The surface this binder covers on its target, a bacterial alpha/beta hydrolase, mixes greasy patches with polar and charged ones. The structures and binding effects described here were all computed; none was observed in an experiment.

Target sequence: MLVVPGFGAGDGSTSLLRGYLALLGYRVRGWGLGCNRGNVGALIPRVTELVAALAAEEGQSLRLVGWSLGGYLVREAARERPADVASVVTLGAPVVGGPKYTAVAESYRRRGYDLDAIEATVAARERVPITVPITAIYTRNDGVVAWQACIDRTSPQVEHVEVRSTHIGLGVDPEVFRIVAERLDPGSFDLPL

On the target, Phe7, Gly8 and Ala9 lie in a loop near the helical residues Ser13, Ser15 and Leu16, with Trp67 on a strand. Arg37, Arg110 and Arg111 bring positive charge, and Asp142 brings negative charge. Ala103, Val104, Val144, Ile168 and Val172 offer hydrophobic contact, while Asn141, Gly143, Thr166 and His167 add polar groups or exposed backbone.

The binder is a 63-residue minibinder with three helices. The starting design had no reliable predicted placement on the target, so its contacts could not be read. It served as the first incumbent, the design each variant had to beat.

Starting binder sequence: DEEIRKEIRRELKIFLELLPGMPPPEAEDAIRIVERFYRNGNNKNLLIFLKMMRRYVEFIYMQ

In silico complex, binder last:
């Protein structure tokens, strides 16, 4: 399994989830690329290459988990290399509008990003469908990403799962961890949290 | 152990200073999570959460 951190975070932010999955017996990896700086144009090729390399190393397709912007990145890797991806689980991932419908929208504008152009680019990429199974975990209590931006209306195999956590809580909530494990391998988890 | 408890005390002080800058639902849930780990004696997970919170809040809300 590959776990990708959100905007402004590194693998330290996913250590509780990765520890839980490892306790269940999964071979789980962080992305190993340091801090996610949100430069998605540069990050998509890097994450896609990492997915291909890890799938080759394991001799099988990967299960991907992404928190926030990391969820967007693993979705794009699955779009680019569906043969290397068995399934995707996202945690509060903005799949519509890029940063436009998030708490970091103004930070992006100050850095000179055109959020309407980014939104159009994100929408245009949906012309190539993500054909692997997706579980989109979201919360209406999300204080970072507008929960409506987490709703995937274009993928043919998507399940939306509403939880009562918060954006930050998604990375530490035991109920969320159980859902992740169940969706990644529905026949193999019985351990209580 | 004593070193983990010292680190938790430092991170808790920072956590409390960051709360006013967070949206209320995120702040309220973060407090509940800290209380749960603390009450359960789960010091390693508490420290991991506090460090995650500090980095995330500084990056998202204080730029």
């Amino acid at each position: 399994m590959l776990v990708v951190p959100g905007f402004g975070a590194g693998d330290g932010s996913t250590s509780l989830l990765r520890g839980y999955l490892a306790l269940l017996g999964y071979r789980v990896r962080g992305w190993g690329l340091g801090c996610n700086r949100g430069n998605v144009g540069a990050l998509i090729p890097r994450v896609t290459e990492l997915v291909a390399a890890l799938a080759a190393e394991e001799g099988q397709s990967l299960r991907l988990v992404g928190w926030s912007l990391g969820g967007y990145l693993v979705r794009e890797a699955a779009r680019e290399r569906p043969a290397d991806v068995a399934s995707v689980v996202t945690l509060g991932a903005p799949v519509v509008g890029g940063p436009k419908y998030t708490a970091v929208a103004e930070s992006y504008r100050r850095r000179g990003y055109d959020l309407d152009a980014i939104e159009a680019t994100v929408a245009a990429r949906e012309r190539v469908p993500i054909t692997v199974p997706i579980t989109a975990i979201y919360t209406r209590n999300d204080g970072v990403v507008a929960w409506q931006a987490c709703i995937d209306r274009t993928s043919p195999q998507v399940e939306h799962v509403e939880v009562r956590s918060t954006h930050i809580g998604l990375g530490v909530d035991p109920e969320v961890f159980r859902i992740v494990a169940e969706r990644l391998d529905p026949g193999s988890f019985d351990l209580p949290l | 152990d004593e070193e983990i408890r010292k680190e938790i005390r430092r991170e808790l002080k920072i956590f409390l200073e960051l709360l006013p800058g967070m949206p209320p639902p995120e702040a309220e849930d973060a407090i509940r999570i800290v209380e749960r780990f603390y009450r359960n004696g789960n010091n390693k997970n508490l420290l991991i959460f506090l460090k995650m919170m500090r980095r995330y809040v500084e990056f998202i809300y204080m730029q």

After Glu26Lys plus Asn45Ser plus Met53Ala, the binder was predicted to show a loss in affinity relative to the incumbent. Position 26 is on helix 2, and 45 and 53 are on helix 3. The replacements reversed a charge, shortened a polar side chain and cut a large hydrophobic one down to a methyl group. With no dependable pose before or after, contacts could not say which change mattered. The starting design stayed the incumbent.

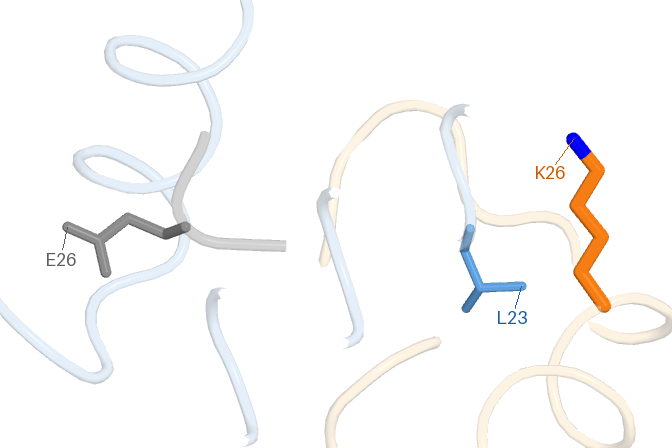
Glu26Lys beside the target's Leu23, with the old side chain in gray, the new one in orange and target residues in blue, the old binder being laid onto the new pose. In every panel, a dashed line is a polar contact in that particular model; the description keeps to bonds found in a majority of the models.

The binder was next altered by Ile33Val plus Arg36Met plus Gln63Asn, and its computed grip on the target was thereby loosened. The first two positions are on helix 2, and 63 is in the tail after helix 3. Valine and asparagine are slightly smaller versions of what they replaced, whereas methionine removed a positive charge. Neither design was placed reliably, so the loss remained unexplained, and the incumbent was unchanged.

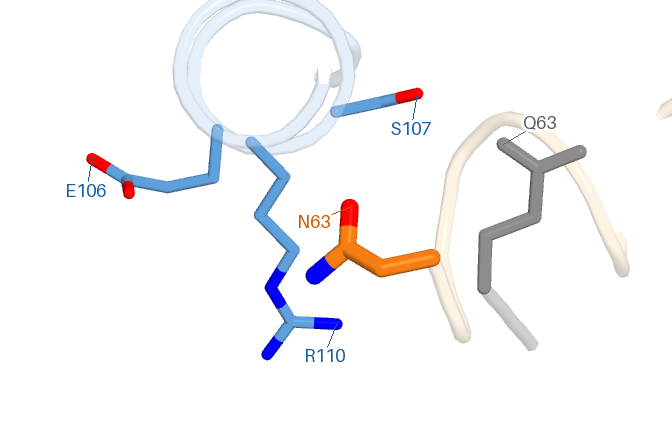
Gln63Asn near the target's Glu106, Ser107 and Arg110.

Pro25Ile plus Ile48Val plus Ile60Arg left the binder, by prediction, about as good as the incumbent. Position 25 opens helix 2, while 48 and 60 are on helix 3. The boldest swap put a long, charged arginine where a hydrophobic isoleucine had been. No trustworthy contacts existed on either side of the comparison, so the parity could mean three neutral changes or effects that cancelled. The starting design was kept.

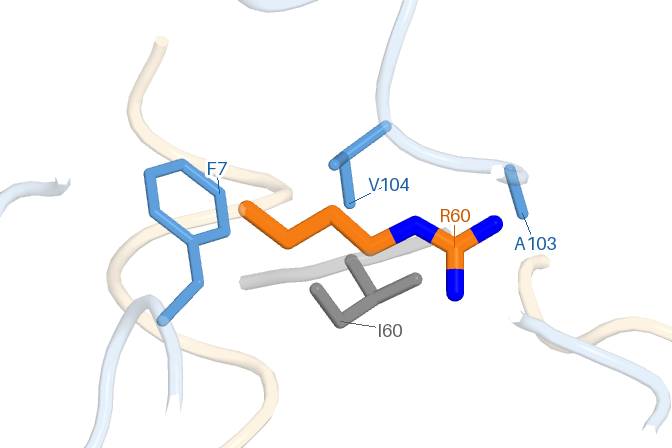
Ile60Arg near the target's Phe7, Ala103 and Val104.

Binder with Glu26Phe plus Tyr56Phe plus Phe59Met: a weaker predicted hit than the incumbent. On helix 2, an acidic side chain became an aromatic one. On helix 3, tyrosine lost its hydroxyl at 56, and an aromatic ring gave way to a flexible chain at 59. The poses were again too uncertain to assign the loss to any of the three, and the starting design was carried forward.

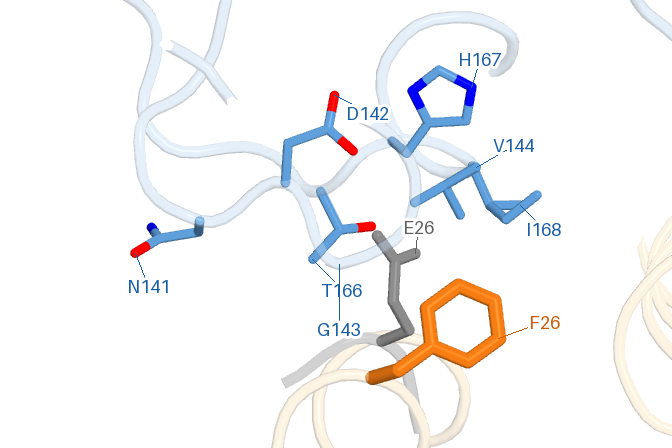
Glu26Phe near the target's Asn141, Asp142, Gly143, Val144, Thr166, His167 and Ile168.

Honestly, the Met52Phe plus Ile60Ala mutant looked like a wash in the predictions. Both positions are on helix 3; one gained an aromatic ring and the other lost most of its bulk. Without a dependable pose, it was impossible to tell whether either side chain met the target, and the incumbent stayed as it was.

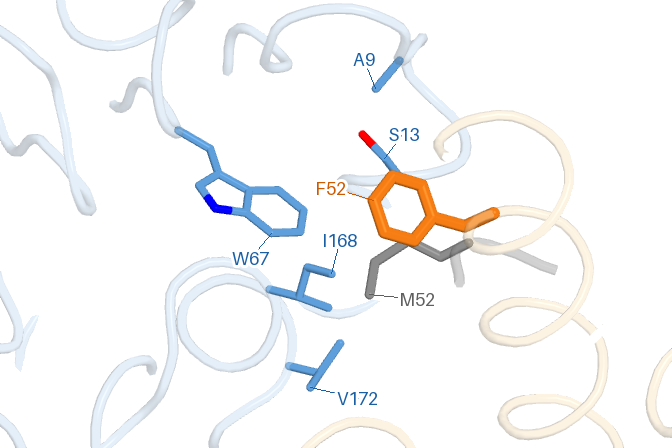
Met52Phe near the target's Ala9, Ser13, Trp67, Ile168 and Val172.

After Gly21Tyr plus Pro25Lys, the binder was predicted to show rough parity in affinity with the incumbent. Position 21 ends helix 1 and 25 begins helix 2, so both replacements fell around the turn between them. One added a large aromatic side chain, the other a positive charge. The contacts were still unresolved and offered no explanation. The starting design remained in place.

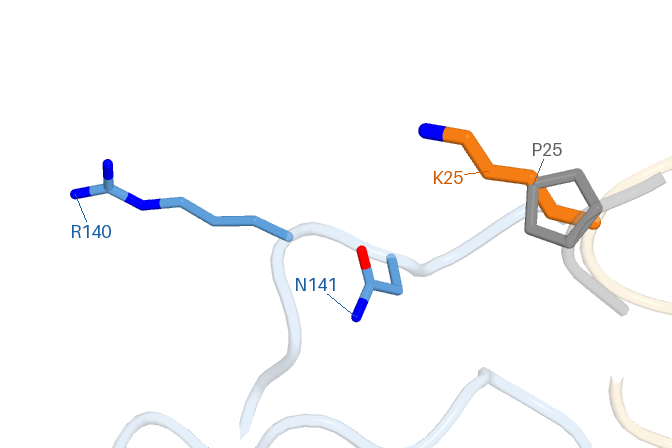
Pro25Lys near the target's Arg140 and Asn141.

The binder was then altered by Pro25Lys plus Met53Ile plus Glu58Arg, and its predicted grip on the target was thereby tightened. This variant became the new incumbent, and its contacts could be read. Lys25 hydrogen-bonded to the target's Asn141 and lay against it, Ile53 nestled against the target's Ile168, and Arg58 had no lasting contact. A polar pair and a hydrophobic pair plausibly helped, but the old pose was unknown and the edits came together, so neither can claim the gain.

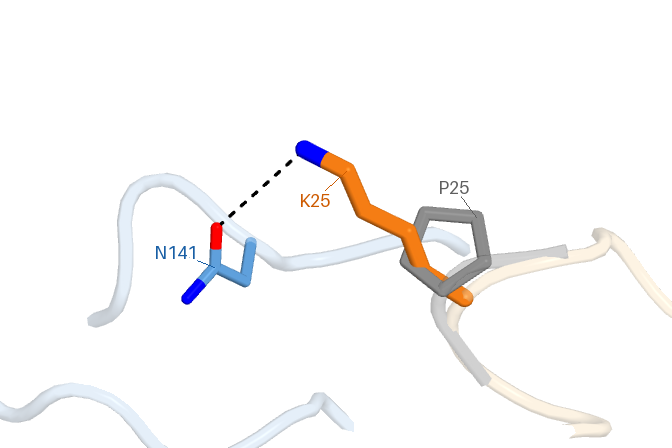
Pro25Lys beside the target's Asn141.

Asp1Ser plus Met52Phe plus Phe59Val left the new incumbent, by prediction, with an equal rather than a better rival. Residue 1, in the leading loop, touched nothing before or after. Met52 had rested on the target's Ser13 and Trp67, and Phe52 did the same. At 59, phenylalanine had met the target's Gly8, while valine met Phe7 and Gly8. Contacts this similar fit the parity, and the incumbent was retained.

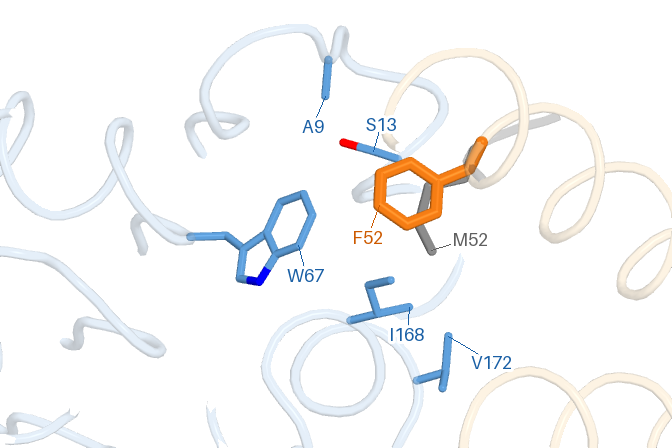
Met52Phe near the target's Ala9, Ser13, Trp67, Ile168 and Val172.

Binder with Gly21Tyr plus Met52Phe plus Ile60Ala: a far stronger predicted hit than the incumbent, which it replaced. Tyr21 had no steady contact with the target. Phe52 now reached the target's Ala9 and Ile168 as well as Ser13 and Trp67. Ile60 had pressed on the target's Phe7 and Val104; Ala60 kept only Phe7, but its backbone hydrogen-bonded to Ser107. Elsewhere, Glu26 gained contact with the target's Val144, Ile48 with Ser15 and Phe59 with Arg37, while Lys25 lost its hydrogen bond to Asn141 and Tyr56 left Trp67. The wider aromatic contact at 52 probably contributed, though no variant separated the three edits.

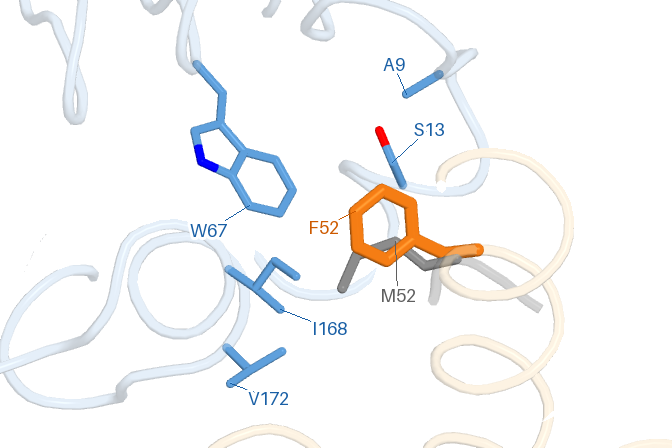
Met52Phe near the target's Ala9, Ser13, Trp67, Ile168 and Val172.

Honestly, the Glu2Arg plus Arg54Asn plus Phe59Val mutant looked like a step backward in the predictions. Positions 2, on helix 1, and 54, on helix 3, made no steady contact before or after. Phe59 had covered the target's Phe7, Gly8, Arg37 and Arg111. Val59 kept the first two and the backbone hydrogen bond to Arg111, but its side chain no longer met either arginine. The binder's Arg55 also came close to the target's Arg37, setting like charges together. The smaller side chain and that repulsion may both have cost affinity in the model. The incumbent held.

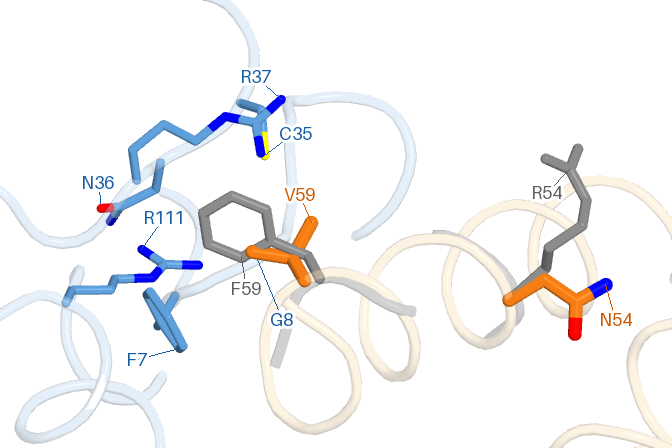
Phe59Val and Arg54Asn near the target's Phe7, Gly8, Cys35, Asn36, Arg37 and Arg111.

After Met22Leu plus Tyr61Phe, the binder was predicted to show a gain in affinity over the incumbent, and it took that place. Position 22 is in the loop between helices 1 and 2. Met22 had only grazed the target's Ile168, whereas Leu22 settled against it. On helix 3, Tyr61 had touched the target's Ala103 and Val104, and Phe61 added Val144. Tyr56 also gained Gly8 and Trp67, while Lys25 lost its remaining contact with Asn141. Better hydrophobic matching is a reasonable explanation, shared between the two edits.

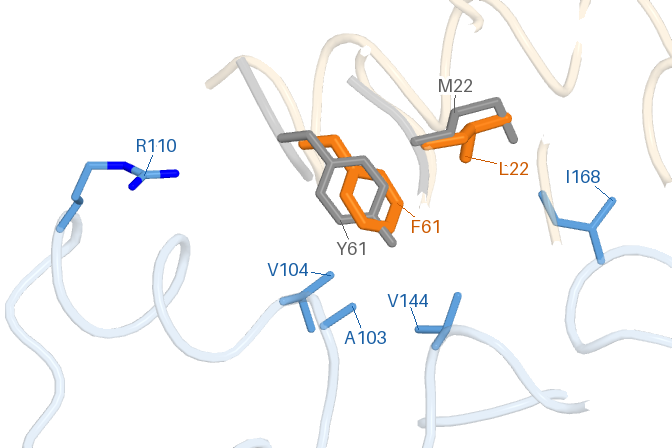
Tyr61Phe and Met22Leu near the target's Ala103, Val104, Arg110, Val144 and Ile168.

The binder was altered by Lys6Arg plus Tyr56Glu plus Phe61Tyr, and its predicted grip on the target was thereby loosened. Position 6, on helix 1, stayed clear of the target throughout. Tyr56 had lain against the target's Gly8, Trp67 and Ile168; Glu56 made only marginal contact with Phe7, Gly8 and Ala9. Tyr61 kept Val104 but gave up Ala103 and Val144. A charged side chain probably suits the ground around Trp67 and Ile168 poorly, though the change at 61 may share the blame. The incumbent was kept.

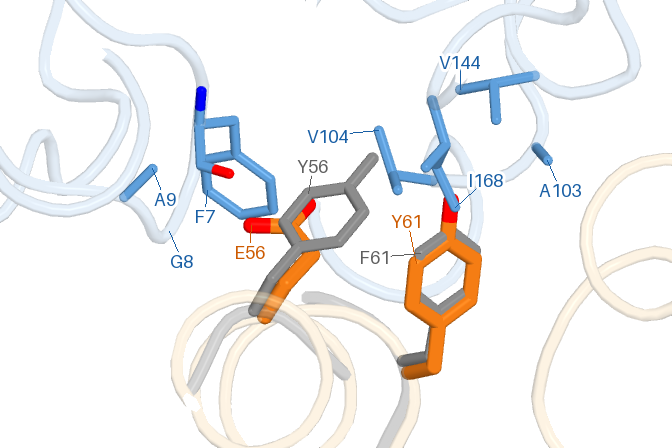
Tyr56Glu and Phe61Tyr near the target's Phe7, Gly8, Ala9, Ala103, Val104, Val144 and Ile168.

Glu26Asn plus Tyr56Ile plus Phe59Gln left the binder, by prediction, far weaker than the incumbent, which stood. Glu26 had hydrogen-bonded to the target's Thr166 and to the backbone of Gly143, His167 and Ile168, despite lying near the like-charged Asp142. Tyr56 had covered Gly8, Trp67 and Ile168, and Phe59 had covered Phe7, Gly8, Arg37 and Arg111. The variant had no reliable placement, so its new contacts are unknown. Shortening the acid and removing two aromatic rings may together have undone the interface.

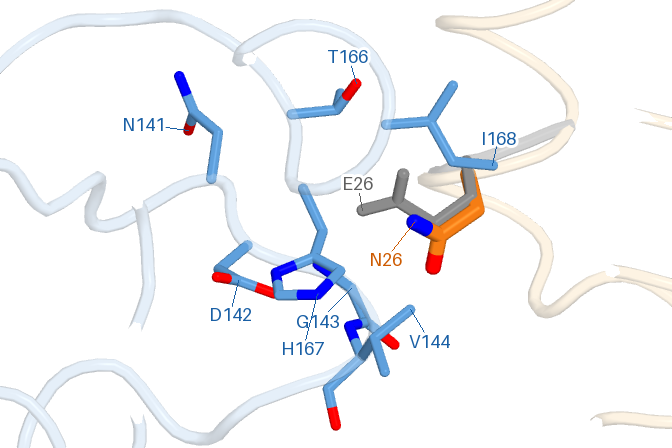
Glu26Asn near the target's Asn141, Asp142, Gly143, Val144, Thr166, His167 and Ile168, laid onto the earlier design's pose.

Binder with Pro23Met plus Phe37Val plus Phe59Tyr: a far weaker predicted hit than the incumbent, which was retained. In the loop, Met23 kept proline's contact with the target's Gly143. On helix 2, Phe37 had rested on the target's Leu16, but the smaller Val37 made no steady contact. Tyr59 kept all of phenylalanine's contacts and added side-chain hydrogen bonds to Arg111 and to the backbone of Arg37. Even so, Tyr56 lost Gly8 and Trp67, and Phe61 lost Val144. Those hydrophobic losses may have outweighed the polar gains, but the contacts do not fully explain so large a drop.

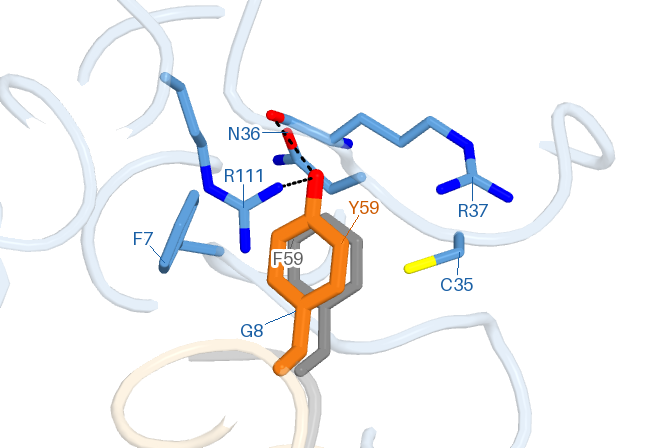
Phe59Tyr near the target's Phe7, Gly8, Cys35, Asn36, Arg37 and Arg111.

Honestly, the Leu22Glu plus Phe52Val plus Phe59Leu mutant looked like a large step backward in the predictions. Leu22 had sat against the target's Ile168, Phe52 against Ala9, Ser13 and Trp67, and Phe59 against Phe7, Gly8, Arg37 and Arg111. The variant's pose was not dependable. A charge introduced beside Ile168 and the loss of two aromatic rings are plausible causes, inseparable here. The incumbent remained.

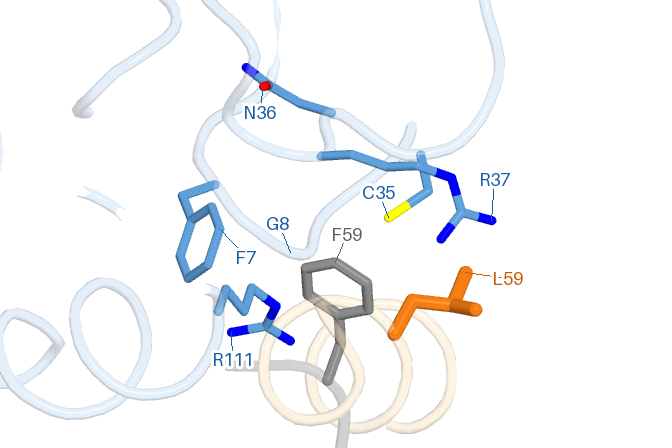
Phe59Leu near the target's Phe7, Gly8, Cys35, Asn36, Arg37 and Arg111, laid onto the earlier design's pose.

After Glu26Gln plus Phe37Val plus Tyr56Ala, the binder was predicted to show a large loss in affinity relative to the incumbent, which was kept. Glutamine matches glutamate in size but carries no charge. The other two replacements removed aromatic bulk that had met the target's Leu16, from position 37, and Gly8, Trp67 and Ile168, from position 56. No reliable pose emerged. The lost charge and lost bulk could each have contributed.

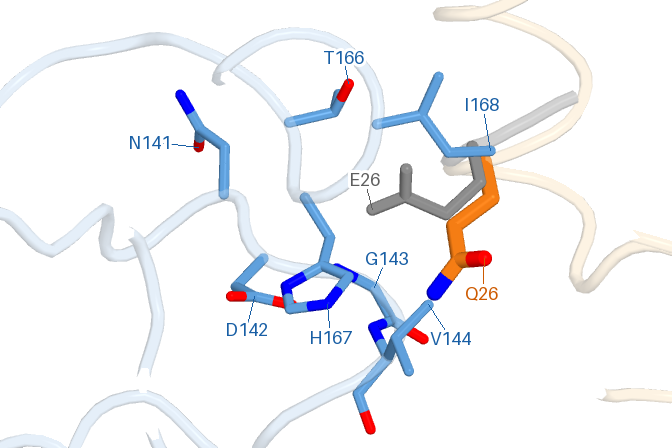
Glu26Gln near the target's Asn141, Asp142, Gly143, Val144, Thr166, His167 and Ile168, laid onto the earlier design's pose.

The binder was altered by Glu26Leu plus Phe52Ser plus Tyr56Leu, and its predicted grip on the target was thereby greatly loosened. Leucine cannot replace glutamate's side-chain hydrogen bonds to the target's Thr166 and the backbone of Gly143, His167 and Ile168. Serine is far smaller than the ring that had covered Ala9, Ser13 and Trp67, and Leu56 lacks tyrosine's aromatic ring. The placement was again unreliable, so the damage cannot be divided among them. The incumbent stayed.

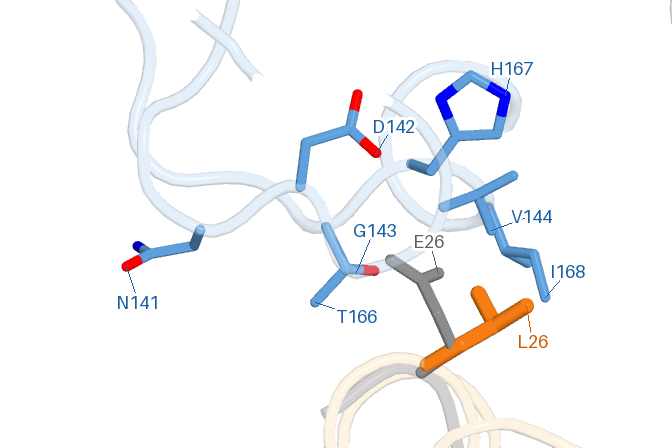
Glu26Leu near the target's Asn141, Asp142, Gly143, Val144, Thr166, His167 and Ile168, laid onto the earlier design's pose.

The overall best was therefore the variant that introduced Met22Leu plus Tyr61Phe, built on the two earlier advances. It was predicted to bind far better than the starting design, and its modelled interface was confident.

Best binder sequence: DEEIRKEIRRELKIFLELLPYLPPKEAEDAIRIVERFYRNGNNKNLLIFLKFIRRYVRFAFMQ

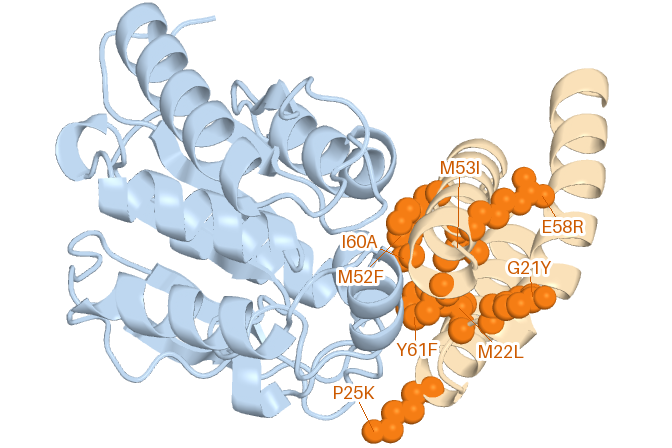
The whole complex, with the target in pale blue, the binder in pale orange and the side chains that differ from the start as orange spheres.

What this target wants, as far as the predictions favor anything, is a hydrophobic, largely aromatic face on helix 3, anchored by an acid on helix 2. Position 52 favors phenylalanine against the target's Ala9, Ser13 and Trp67; valine and serine appeared only in much weaker variants. Position 56 favors tyrosine against Gly8, Trp67 and Ile168, and every substitute there came with a predicted loss. Position 59 favors phenylalanine beside Phe7, Gly8 and the two arginines, although valine once accompanied parity. Phenylalanine at 61 suits Ala103, Val104 and Val144, and small alanine at 60 leaves room for a backbone hydrogen bond to Ser107.

On helix 2, the predictions favor keeping Glu26 for its hydrogen bonds, even with Asp142 nearby; lysine, phenylalanine, asparagine, glutamine and leucine all came with losses. Asp29, never varied, also hydrogen-bonded to Thr166, and Phe37 is worth keeping against Leu16. Leucine at 22 and isoleucine at 53 both suit Ile168. Things to avoid are charge at 22 or 56, shrunken side chains at 37 or 52, and extra positive charge near Arg37. Because the replacements were always tested in groups, these remain preferences for whole combinations, not proven effects of single residues.